User: The target is the copper chaperone PCu(A)C from Acetobacter, possibly a single domain of it, and the binder is a 63-residue minibinder. How does the starting design sit?

Target: MTVRPALSLMTSLFLGSVGVGSAYAANQDVGHSMPGQSNVQQDMVISDVIMESSDETPNIYSLYFTLKNNGDEPHLLTSVTSPSCPTLIGHHSDQESTPGTINLFTHLPLPAHTTLVFPHGGYHLLCMNSDQPIQVGQDVSVKFSFMGGATKDVTVKIRKS

Starting design: GKITVKLDFPFSGGLDFSKIEKAIRLAMKVAERIRKESKKLRDPTLYLEFRSDGFRVVIELED

A model of the two together, with the target as the first chain:
Amino acid sequence: MTVRPALSLMTSLFLGSVGVGSAYAANQDVGHSMPGQSNVQQDMVISDVIMESSDETPNIYSLYFTLKNNGDEPHLLTSVTSPSCPTLIGHHSDQESTPGTINLFTHLPLPAHTTLVFPHGGYHLLCMNSDQPIQVGQDVSVKFSFMGGATKDVTVKIRKS
Amino acid sequence: GKITVKLDFPFSGGLDFSKIEKAIRLAMKVAERIRKESKKLRDPTLYLEFRSDGFRVVIELED
């Protein structure tokens, strides 16, 4: 009794440990809970990216863009960031700003087969950098981050509005 | 060519992301119903407009 249960369990665990070590990682986390369903790179297209400055409001820049989901699955945008924009917030010139409208891009759903547009004259992002003005013609890197950890980076040149 | 539909949503109880998500999903259902009548229409384009008392989803469909 002691020899058979101990040897059987140890041998099974030991052989299973060698196989289980590889299969365990594949079966539990990689195969099911890891980002196997995130097709952001394939599905998402970021286009019509425009960044503009104004003489009337130096150090404040408007960022316009289009987000297209060409895929069959929804995605969730979780942030938009830039090293050139210590402050980057949602804004619409004709609407009062609220915490919800300022922070829209921290939780923005992107349904399958849908284009969301953030145009000039509509809802868009404001970049503010009072310490280091961004010059017309300078390249600005903007990072769009999605649920599941995927990102897409775009580069845009500042232009005068 | 272009069909435009505007859906208005009031902020009863304040803005939260579940309300925005539901509004976008409803807009897609409206777009799909319109596309059933015209298979030439491409994927919908949505605009979000925010107000102090609500928000609007604008649906554009083009062939």
């Amino acid at each position: 009794m002691t020899v058979r249960p101990a040897l059987s369990l140890m041998t099974s665990l030991f052989l299973g440990s060698v196989g289980v070590g590889s299969a365990y990682a594949a079966n539990q986390d990689v195969g099911h809970s890891m980002p196997g369903q995130s097709n952001v790179q394939q599905d998402m297209v970021i286009s019509d990216v425009i960044m503009e400055s104004s003489d009337e409001t130096p150090n404040i820049y408007s960022l316009y863009f289009t987000l297209k989901n060409n895929g069959d699955e929804p995605h969730l945008l979780t942030s938009v960031t830039s090293p050139s924009c210590p402050t980057l917030i949602g804004h619409h010139s004709d609407q009062e700003s609220t915490p919800g409208t300022i922070n829209l891009f921290t939780h923005l759903p992107l349904p399958a087969h849908t284009t969301l547009v953030f145009p000039h004259g509509g809802y868009h992002l404001l970049c503010m950098n009072s310490d280091q003005p961004i010059q017309v013609g300078q390249d600005v890197s903007v990072k769009f981050s999605f649920m599941g950890g995927a990102t897409k980076d775009v580069t845009v040149k500042i232009r005068k509005s | 060519g272009k069909i435009t539909v505007k859906l208005d949503f009031p902020f009863s109880g304040g803005l939260d992301f579940s309300k925005i998500e539901k509004a976008i999903r409803l807009a897609m259902k409206v777009a799909e119903r319109i596309r059933k009548e015209s298979k030439k229409l491409r994927d919908p384009t949505l605009y979000l407009e925010f107000r102090s008392d609500g928000f609007r989803v604008v649906i554009e469909l083009e062939d």

Expert: It has no reliably predicted position on the target. All structures here are computed, and every binding outcome is judged from those modelled interfaces, with nothing measured. Each trial is compared with the parent, the best design so far.

User: The first trial changes the binder's glutamate 32 to aspartate. What happens?

Expert: Predicted binding is stronger, and this becomes the parent. The binder now takes a defined position, but Asp32, in its helix, makes no lasting contact with the target, so contacts don't explain the gain.

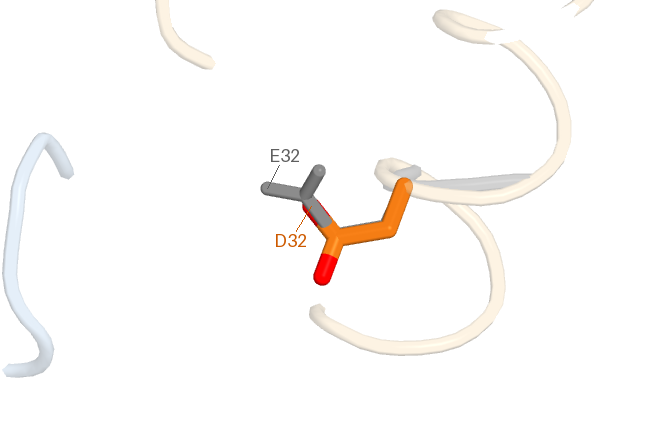
Glutamate 32 to aspartate, with no target residue close enough to draw; close-ups show old side chains in gray, new ones in orange and target residues in blue. These views use one predicted model apiece and draw its polar contacts as dashes; a bond that most other predictions lack is treated as absent in the text.

User: What about leucine 15 to isoleucine with phenylalanine 17 to aspartate?

Expert: Predicted binding is essentially unchanged, so the parent stays. Loop residue 15 goes from grazing the target to resting on its Gly100. In the helix, Asp17 keeps phenylalanine's packing against target His107 and adds a hydrogen bond to it. The binder shifts, however, and its Asp43 loses a hydrogen bond to target His113, perhaps cancelling any benefit.

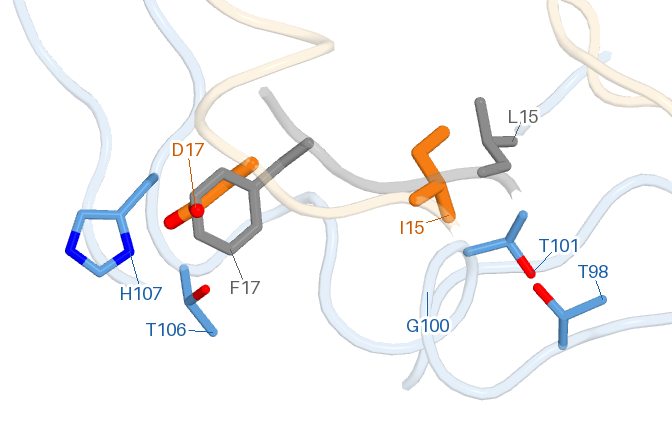
Leucine 15 to isoleucine and phenylalanine 17 to aspartate, near target Gly100 and His107.

User: And leucine 7 to phenylalanine with proline 44 to methionine?

Expert: The pair is expected to reduce affinity and is dropped. Leu7, in the first strand, has no steady contact, while the loop residue Pro44 forms a backbone hydrogen bond with target Thr115. The variant cannot be placed reliably, and either replacement could be responsible.

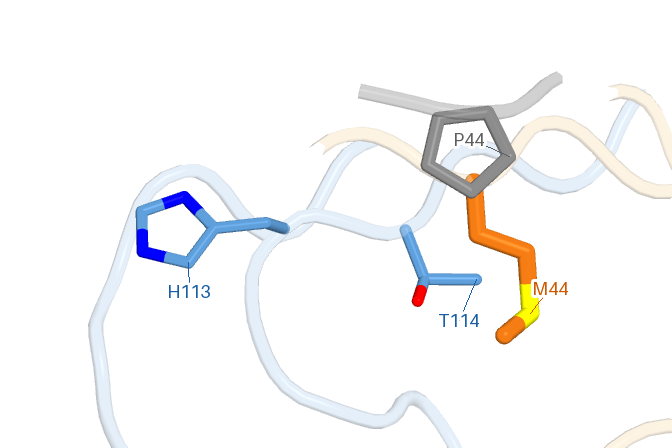
Proline 44 to methionine, beside target His113 and Thr114.

User: Next come leucine 15 to isoleucine, methionine 28 to lysine and arginine 51 to lysine.

Expert: Predicted binding is much stronger, and all three are kept. In the helix, Lys28 preserves methionine's packing on target Pro111 and Thr114 and adds a hydrogen bond to the backbone of Ala112. That suits a long carbon chain with a polar tip. The binder shifts, and its Glu21 gains a hydrogen bond to target His107. Ile15 still only skims the surface, and Lys51 loses arginine's faint touch on target Gln95. No single replacement can take the credit.

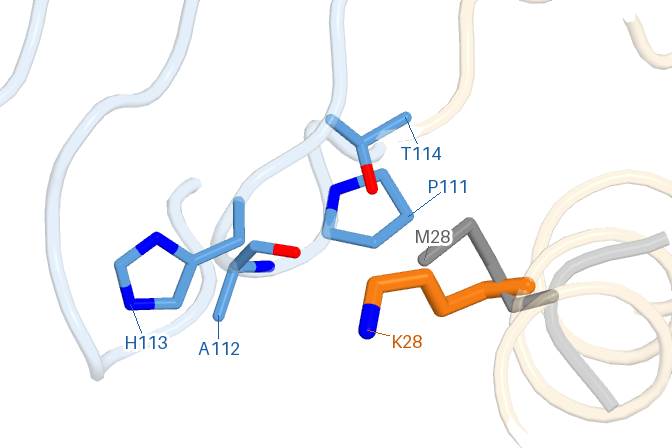
Methionine 28 to lysine, with target Pro111, Ala112 and Thr114.

User: How does proline 44 to isoleucine fare with isoleucine 59 to valine?

Expert: Predicted binding is far weaker, so neither is kept. The model no longer settles on a position, leaving no dependable counterpart to Pro44's bond with target Thr115. Ile59, in the third strand, has no stable target contact to lose, so suspicion leans toward position 44.

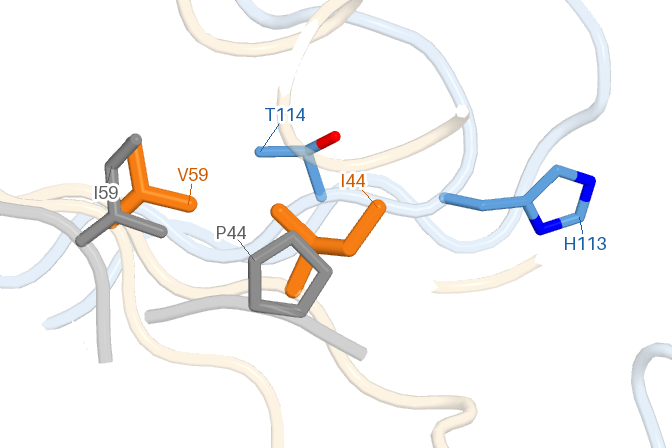
Proline 44 to isoleucine and isoleucine 59 to valine, with target His113 and Thr114.

User: What does lysine 51 to glutamate do alone?

Expert: It is expected to reduce affinity sharply and is discarded. The binder's placement becomes uncertain, although Lys51, in the second strand, has no persistent contact in the parent. Target Asp94 lies nearby, so charge repulsion is plausible, but the contacts don't establish it.

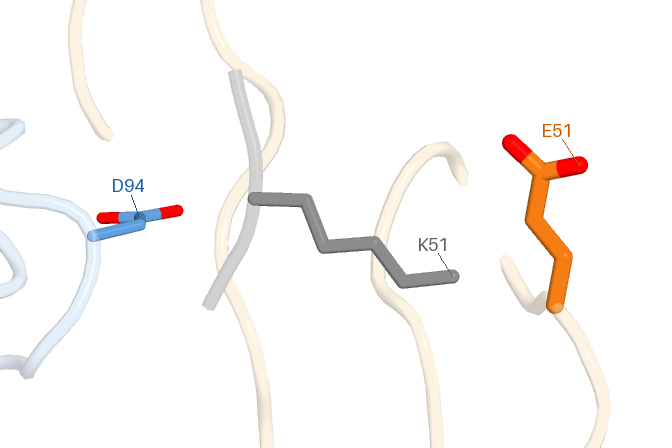
Lysine 51 to glutamate, overlaid near target Asp94.

User: And proline 44 to threonine?

Expert: Again predicted binding is much weaker, with no trustworthy placement, and the parent stands. This isolates position 44. Threonine has the backbone carbonyl needed to bond with target Thr115, so the likely loss is proline's ring, which may hold the loop in shape for that pairing.

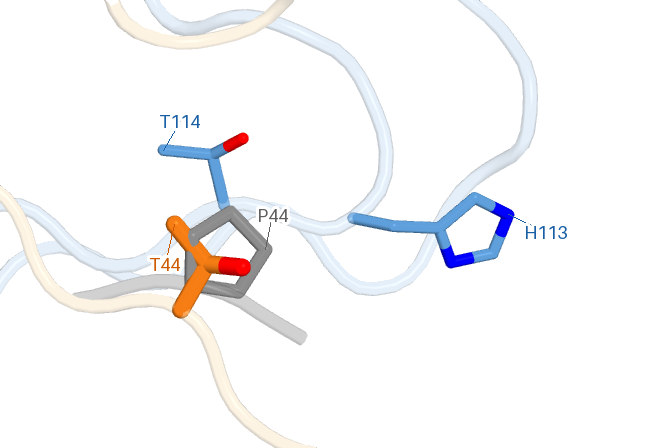
Proline 44 to threonine, beside target His113 and Thr114.

User: What follows from serine 12 to proline, isoleucine 20 to valine and glutamate 21 to alanine?

Expert: Together they are expected to enhance affinity, giving a new parent. Loop position 12 makes no steady contact either way. In the helix, Val20 still meets target Leu104, and Ala21 keeps the contact with Pro109 while giving up the hydrogen bond to His107. The binder's Arg25 now also lies against Pro109. Smaller side chains may let the helix fit better, though the effects can't be separated.

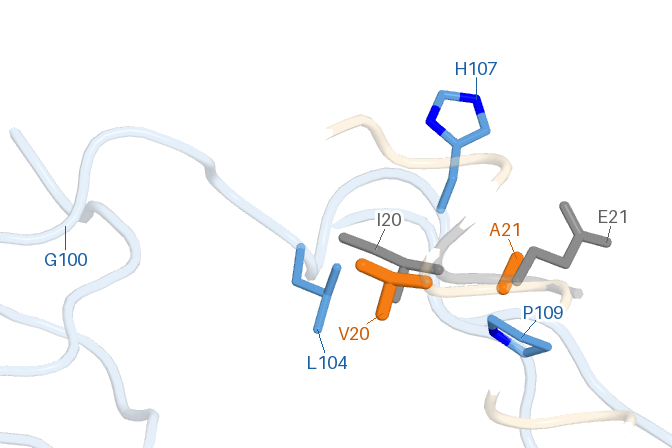
Isoleucine 20 to valine and glutamate 21 to alanine, with target Leu104, His107 and Pro109.

User: Suppose we change arginine 25 to lysine and phenylalanine 50 to methionine.

Expert: Predicted binding stays about level, and the parent remains. Lys25 only brushes target Pro109. In the second strand, Met50 keeps phenylalanine's contacts with target His92 and Tyr123, reaches Leu104 and adds a backbone hydrogen bond to His92. The binder's Leu48 gains target Phe118 while its Phe17 loses Leu104, so gains and losses seem to balance.

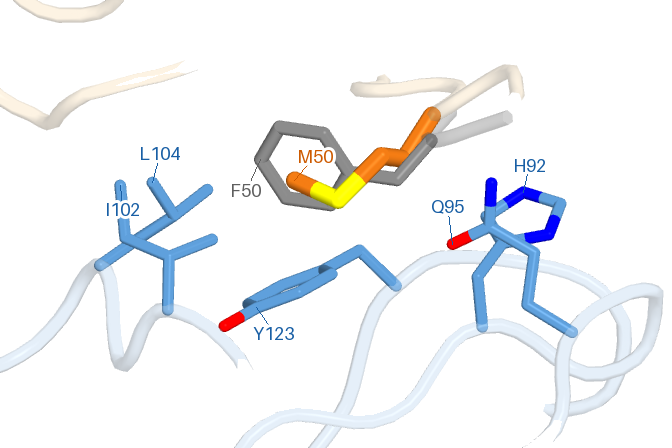
Phenylalanine 50 to methionine, among target His92, Leu104 and Tyr123.

User: What of phenylalanine 17 to arginine, arginine 25 to aspartate and phenylalanine 50 to tryptophan?

Expert: No real change in affinity is expected, and none is carried forward. Arg17 stays on target Leu104, trades Asn103 for Ile102 and hydrogen-bonds to Thr106. The larger Trp50 keeps target His92 and Tyr123, adds Ile102 and Leu104, and makes a backbone hydrogen bond to Gln95. The short Asp25 hardly reaches target Pro109, which may offset those additions.

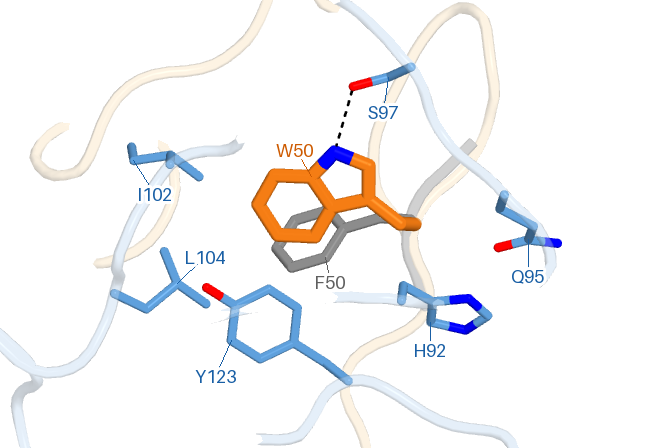
Phenylalanine 50 to tryptophan, overlaid among target His92, Gln95, Ile102, Leu104 and Tyr123.

User: Then phenylalanine 17 to alanine with lysine 28 to isoleucine?

Expert: Predicted binding is stronger, and this becomes the parent. Ala17 keeps target Leu104 but lets go of Asn103. Ile28 gives up target Thr114 and the Ala112 hydrogen bond to sit on Pro109 and Pro111, whose rings suit a nonpolar side chain.

The binder also shifts. Its Val20 leaves target Leu104, and its Ala21 and Ile24 leave Pro109, but its Ile15 now lies against target Tyr123 and hydrogen-bonds through its backbone to Ser93. That new anchor may explain the pair's gain.

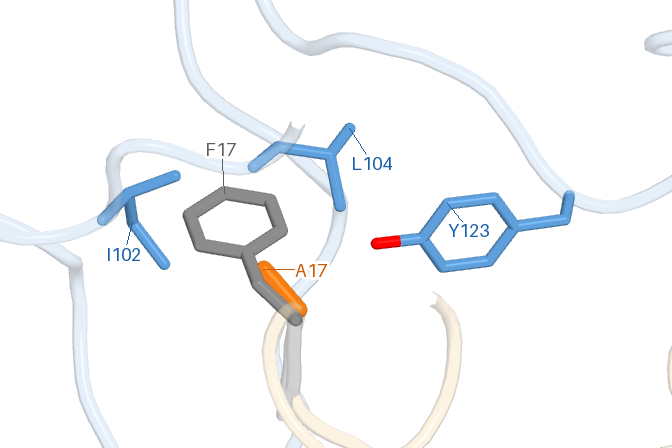
Phenylalanine 17 to alanine, overlaid near target Ile102, Leu104 and Tyr123.

User: How about proline 44 to leucine with phenylalanine 50 to serine?

Expert: These are expected to reduce affinity and are dropped. Leu44 retains the backbone bond to target Thr115 and adds one to His113. Ser50 hydrogen-bonds to target His92 and Ser93 but loses the ring's packing on His91, Tyr123 and His124. As the binder moves, its Ile15 releases target Ser93 and its Arg35 releases Ala112. The new bonds apparently don't make up for these losses.

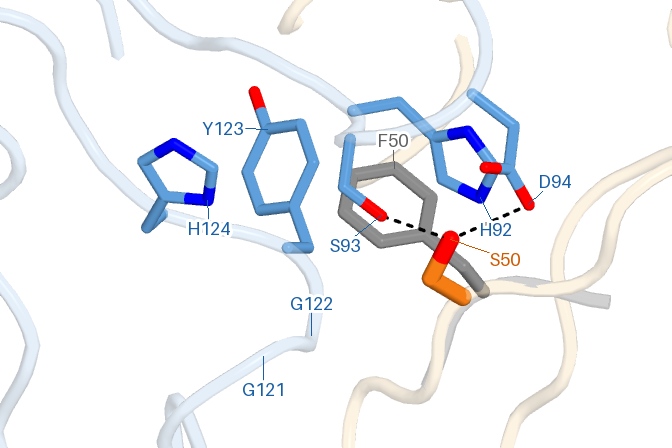
Phenylalanine 50 to serine, with target His92, Ser93, Gly122, Tyr123 and His124.

User: And aspartate 43 to asparagine?

Expert: Predicted binding holds steady, so the parent is retained. Either loop residue only grazes target His113, suggesting that this charge matters little. Elsewhere, the binder's Asp16 comes near the like-charged target Glu96, without an evident net cost.

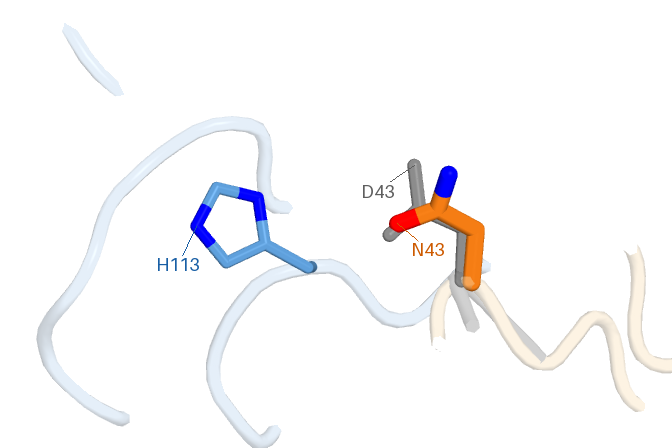
Aspartate 43 to asparagine, beside target His113.

User: What happens with arginine 25 to methionine and tyrosine 47 to isoleucine?

Expert: Predicted binding is weaker, and both are set aside. Arg25 lies on target Pro109 and hydrogen-bonds to the backbone of His107, whereas Met25 lacks that polar tip and merely brushes Pro111. Strand residue 47 moves from target Val117 to Pro119. The helix regains some earlier contacts, but the binder's Ile15 loses target Ser93 and Tyr123, which may matter more.

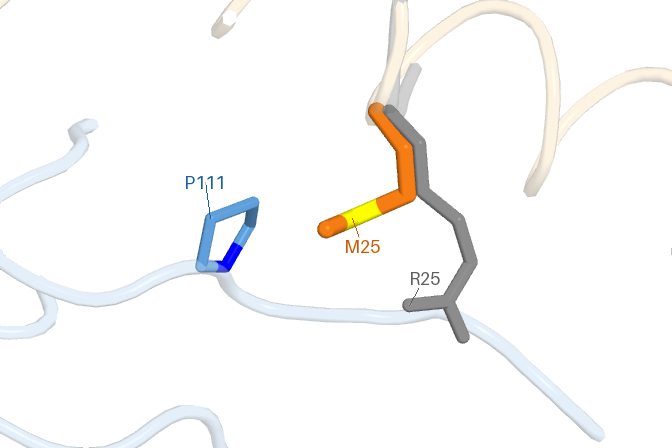
Arginine 25 to methionine, overlaid near target Pro111.

User: Now consider alanine 17 to isoleucine, arginine 25 to proline and phenylalanine 55 to valine.

Expert: The combination is expected to reduce affinity and isn't kept. The binder docks differently, with residue 17 moving from target Leu104 to Asn103 and His107. Pro25 loses arginine's contacts and may distort the helix. Val55, in the third strand, no longer reaches target Tyr123 as phenylalanine does. Any of these could contribute.

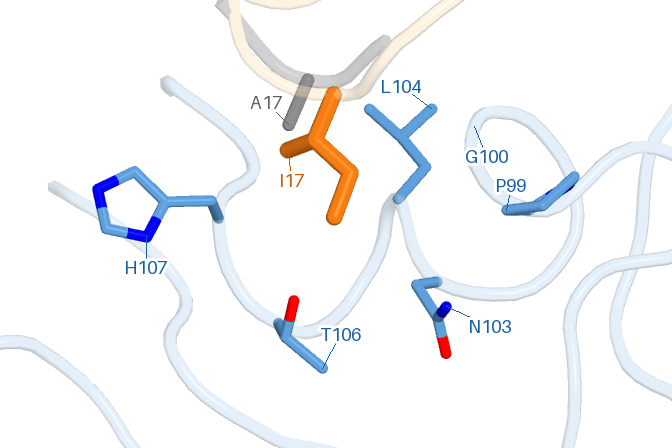
Alanine 17 to isoleucine, overlaid near target Asn103, Leu104 and His107.

User: What about glycine 14 to lysine with isoleucine 28 to valine?

Expert: Predicted binding is weaker, so the parent stays. Lys14 loses glycine's slight touch on target Ser93, and the shorter Val28 keeps Pro111 but trades Pro109 for Thr114. In the shifted complex, the binder's Ile24 moves from target Leu108 to the two prolines, and its Ile15 loses the bonding to Ser93. Glycine's flexibility may help that loop fit, though this trial doesn't isolate it.

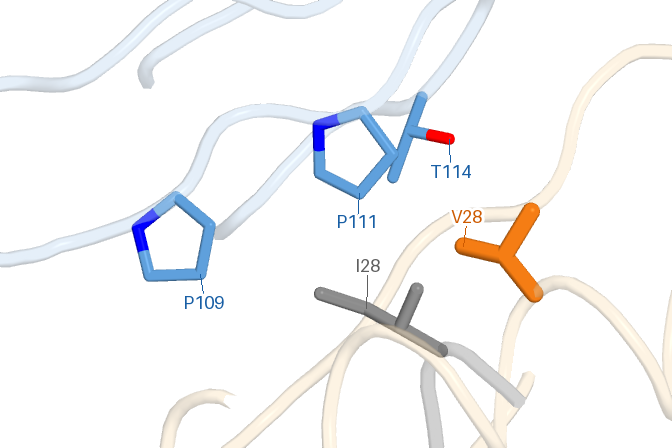
Isoleucine 28 to valine, with target Pro109, Pro111 and Thr114.

User: And isoleucine 15 to glycine with alanine 21 to valine?

Expert: A large drop in affinity is expected, and neither is kept. Gly15 holds none of isoleucine's contacts with target His92, Ser93 and Tyr123, suggesting that the side chain helps seat the backbone. Val21 goes from alanine's faint touch on target Leu104 to resting on Pro109. With the shift, the binder's Val20 loses target Tyr123, and its Ile24 loses Leu108 and Leu116.

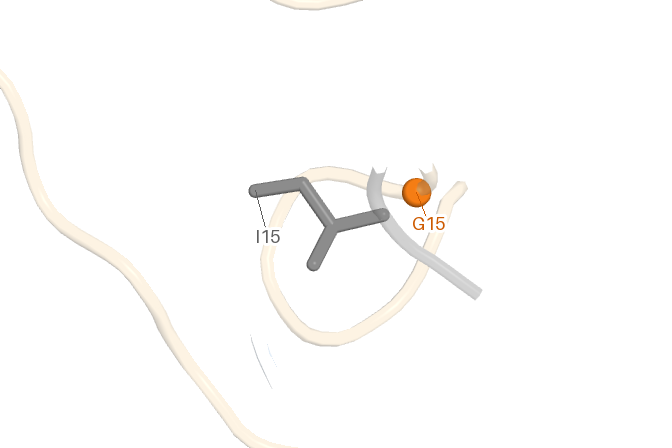
Isoleucine 15 to glycine, overlaid with no target residue near enough to draw.

User: How do isoleucine 15 to methionine, alanine 21 to valine and leucine 46 to glutamine fare?

Expert: Predicted binding is far weaker, and the variant is discarded. It has no reliable placement, so new contacts can't be read. The replacements affect the loop anchor at target Ser93, the helix face, and the strand residue whose backbone pairs with target Thr115 and Val117. The cause remains unresolved.

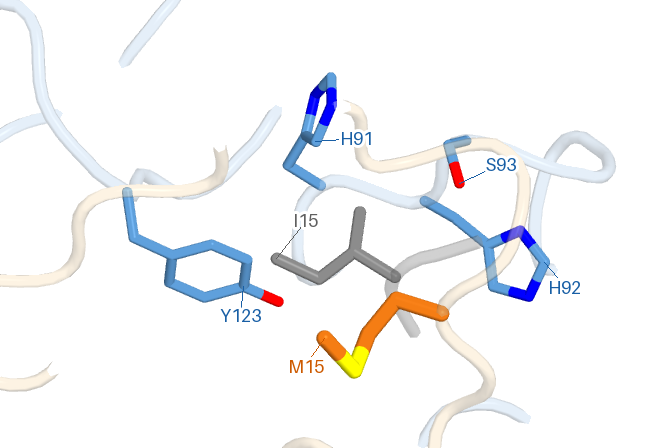
Isoleucine 15 to methionine, overlaid near target His91, His92, Ser93 and Tyr123.

User: What does phenylalanine 50 to leucine do?

Expert: It is expected to reduce affinity, leaving the parent in place. The binder adopts a different position, where Leu50 keeps target Tyr123 but exchanges His91, Gly122 and His124 for His92 and Gln95. Greasiness alone seems insufficient. Methionine and tryptophan are tolerated in combinations on an earlier parent, so reach or breadth may be what counts.

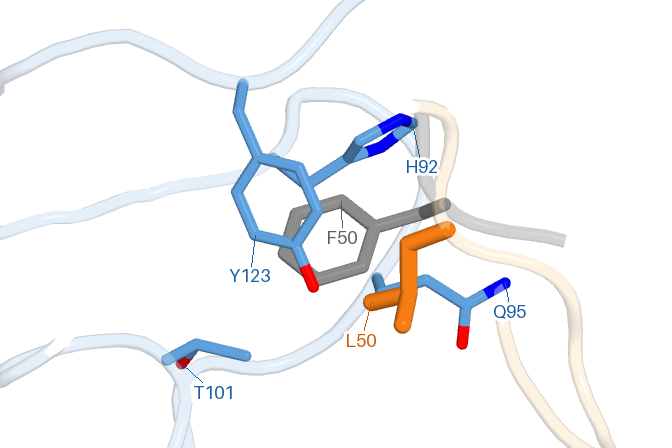
Phenylalanine 50 to leucine, overlaid near target His92, Gln95 and Tyr123.

User: Which design is best overall, and what does this target want?

Expert: The best comes from the trial of phenylalanine 17 to alanine with lysine 28 to isoleucine. It also carries Pro12, Ile15, Val20, Ala21, Asp32 and Lys51. Its interface is confidently modelled, and predicted binding is far stronger than at the start.

Final design: GKITVKLDFPFPGGIDASKVAKAIRLAIKVADRIRKESKKLRDPTLYLEFKSDGFRVVIELED

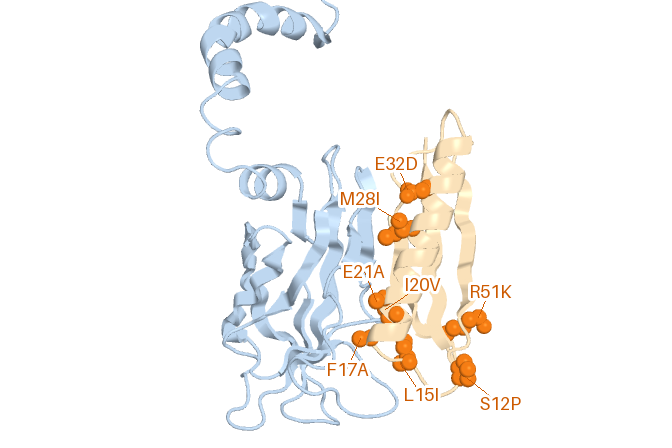
The whole final complex, with the target pale blue, the binder pale orange and side chains that differ from the start as orange spheres.

The predictions favor a binder that pairs its backbone with the target's strand, through Pro44, Leu46 and Leu48 against target Thr115 and Val117. They also favor nonpolar packing around target Tyr123, supplied by the binder's Ile15, Val20, Leu48, Phe50 and Phe55, with Ile15's backbone anchored at target Ser93.

Along the helix, the favored design has small residues at 17 and 21, Ile24 on target Leu108 and Leu116, and Ile28 on target Pro109 and Pro111. Long hydrogen-bond donors complete it, with Arg25 reaching target His107 and Arg35 reaching target Ala112, His113 and Thr114.

The clearest things to avoid, each seen in isolation, are threonine in place of Pro44, glutamate at 51 and leucine at 50. Combined replacements also caution against other substitutes for Pro44 and anything that unseats Ile15, even when new contacts appear elsewhere.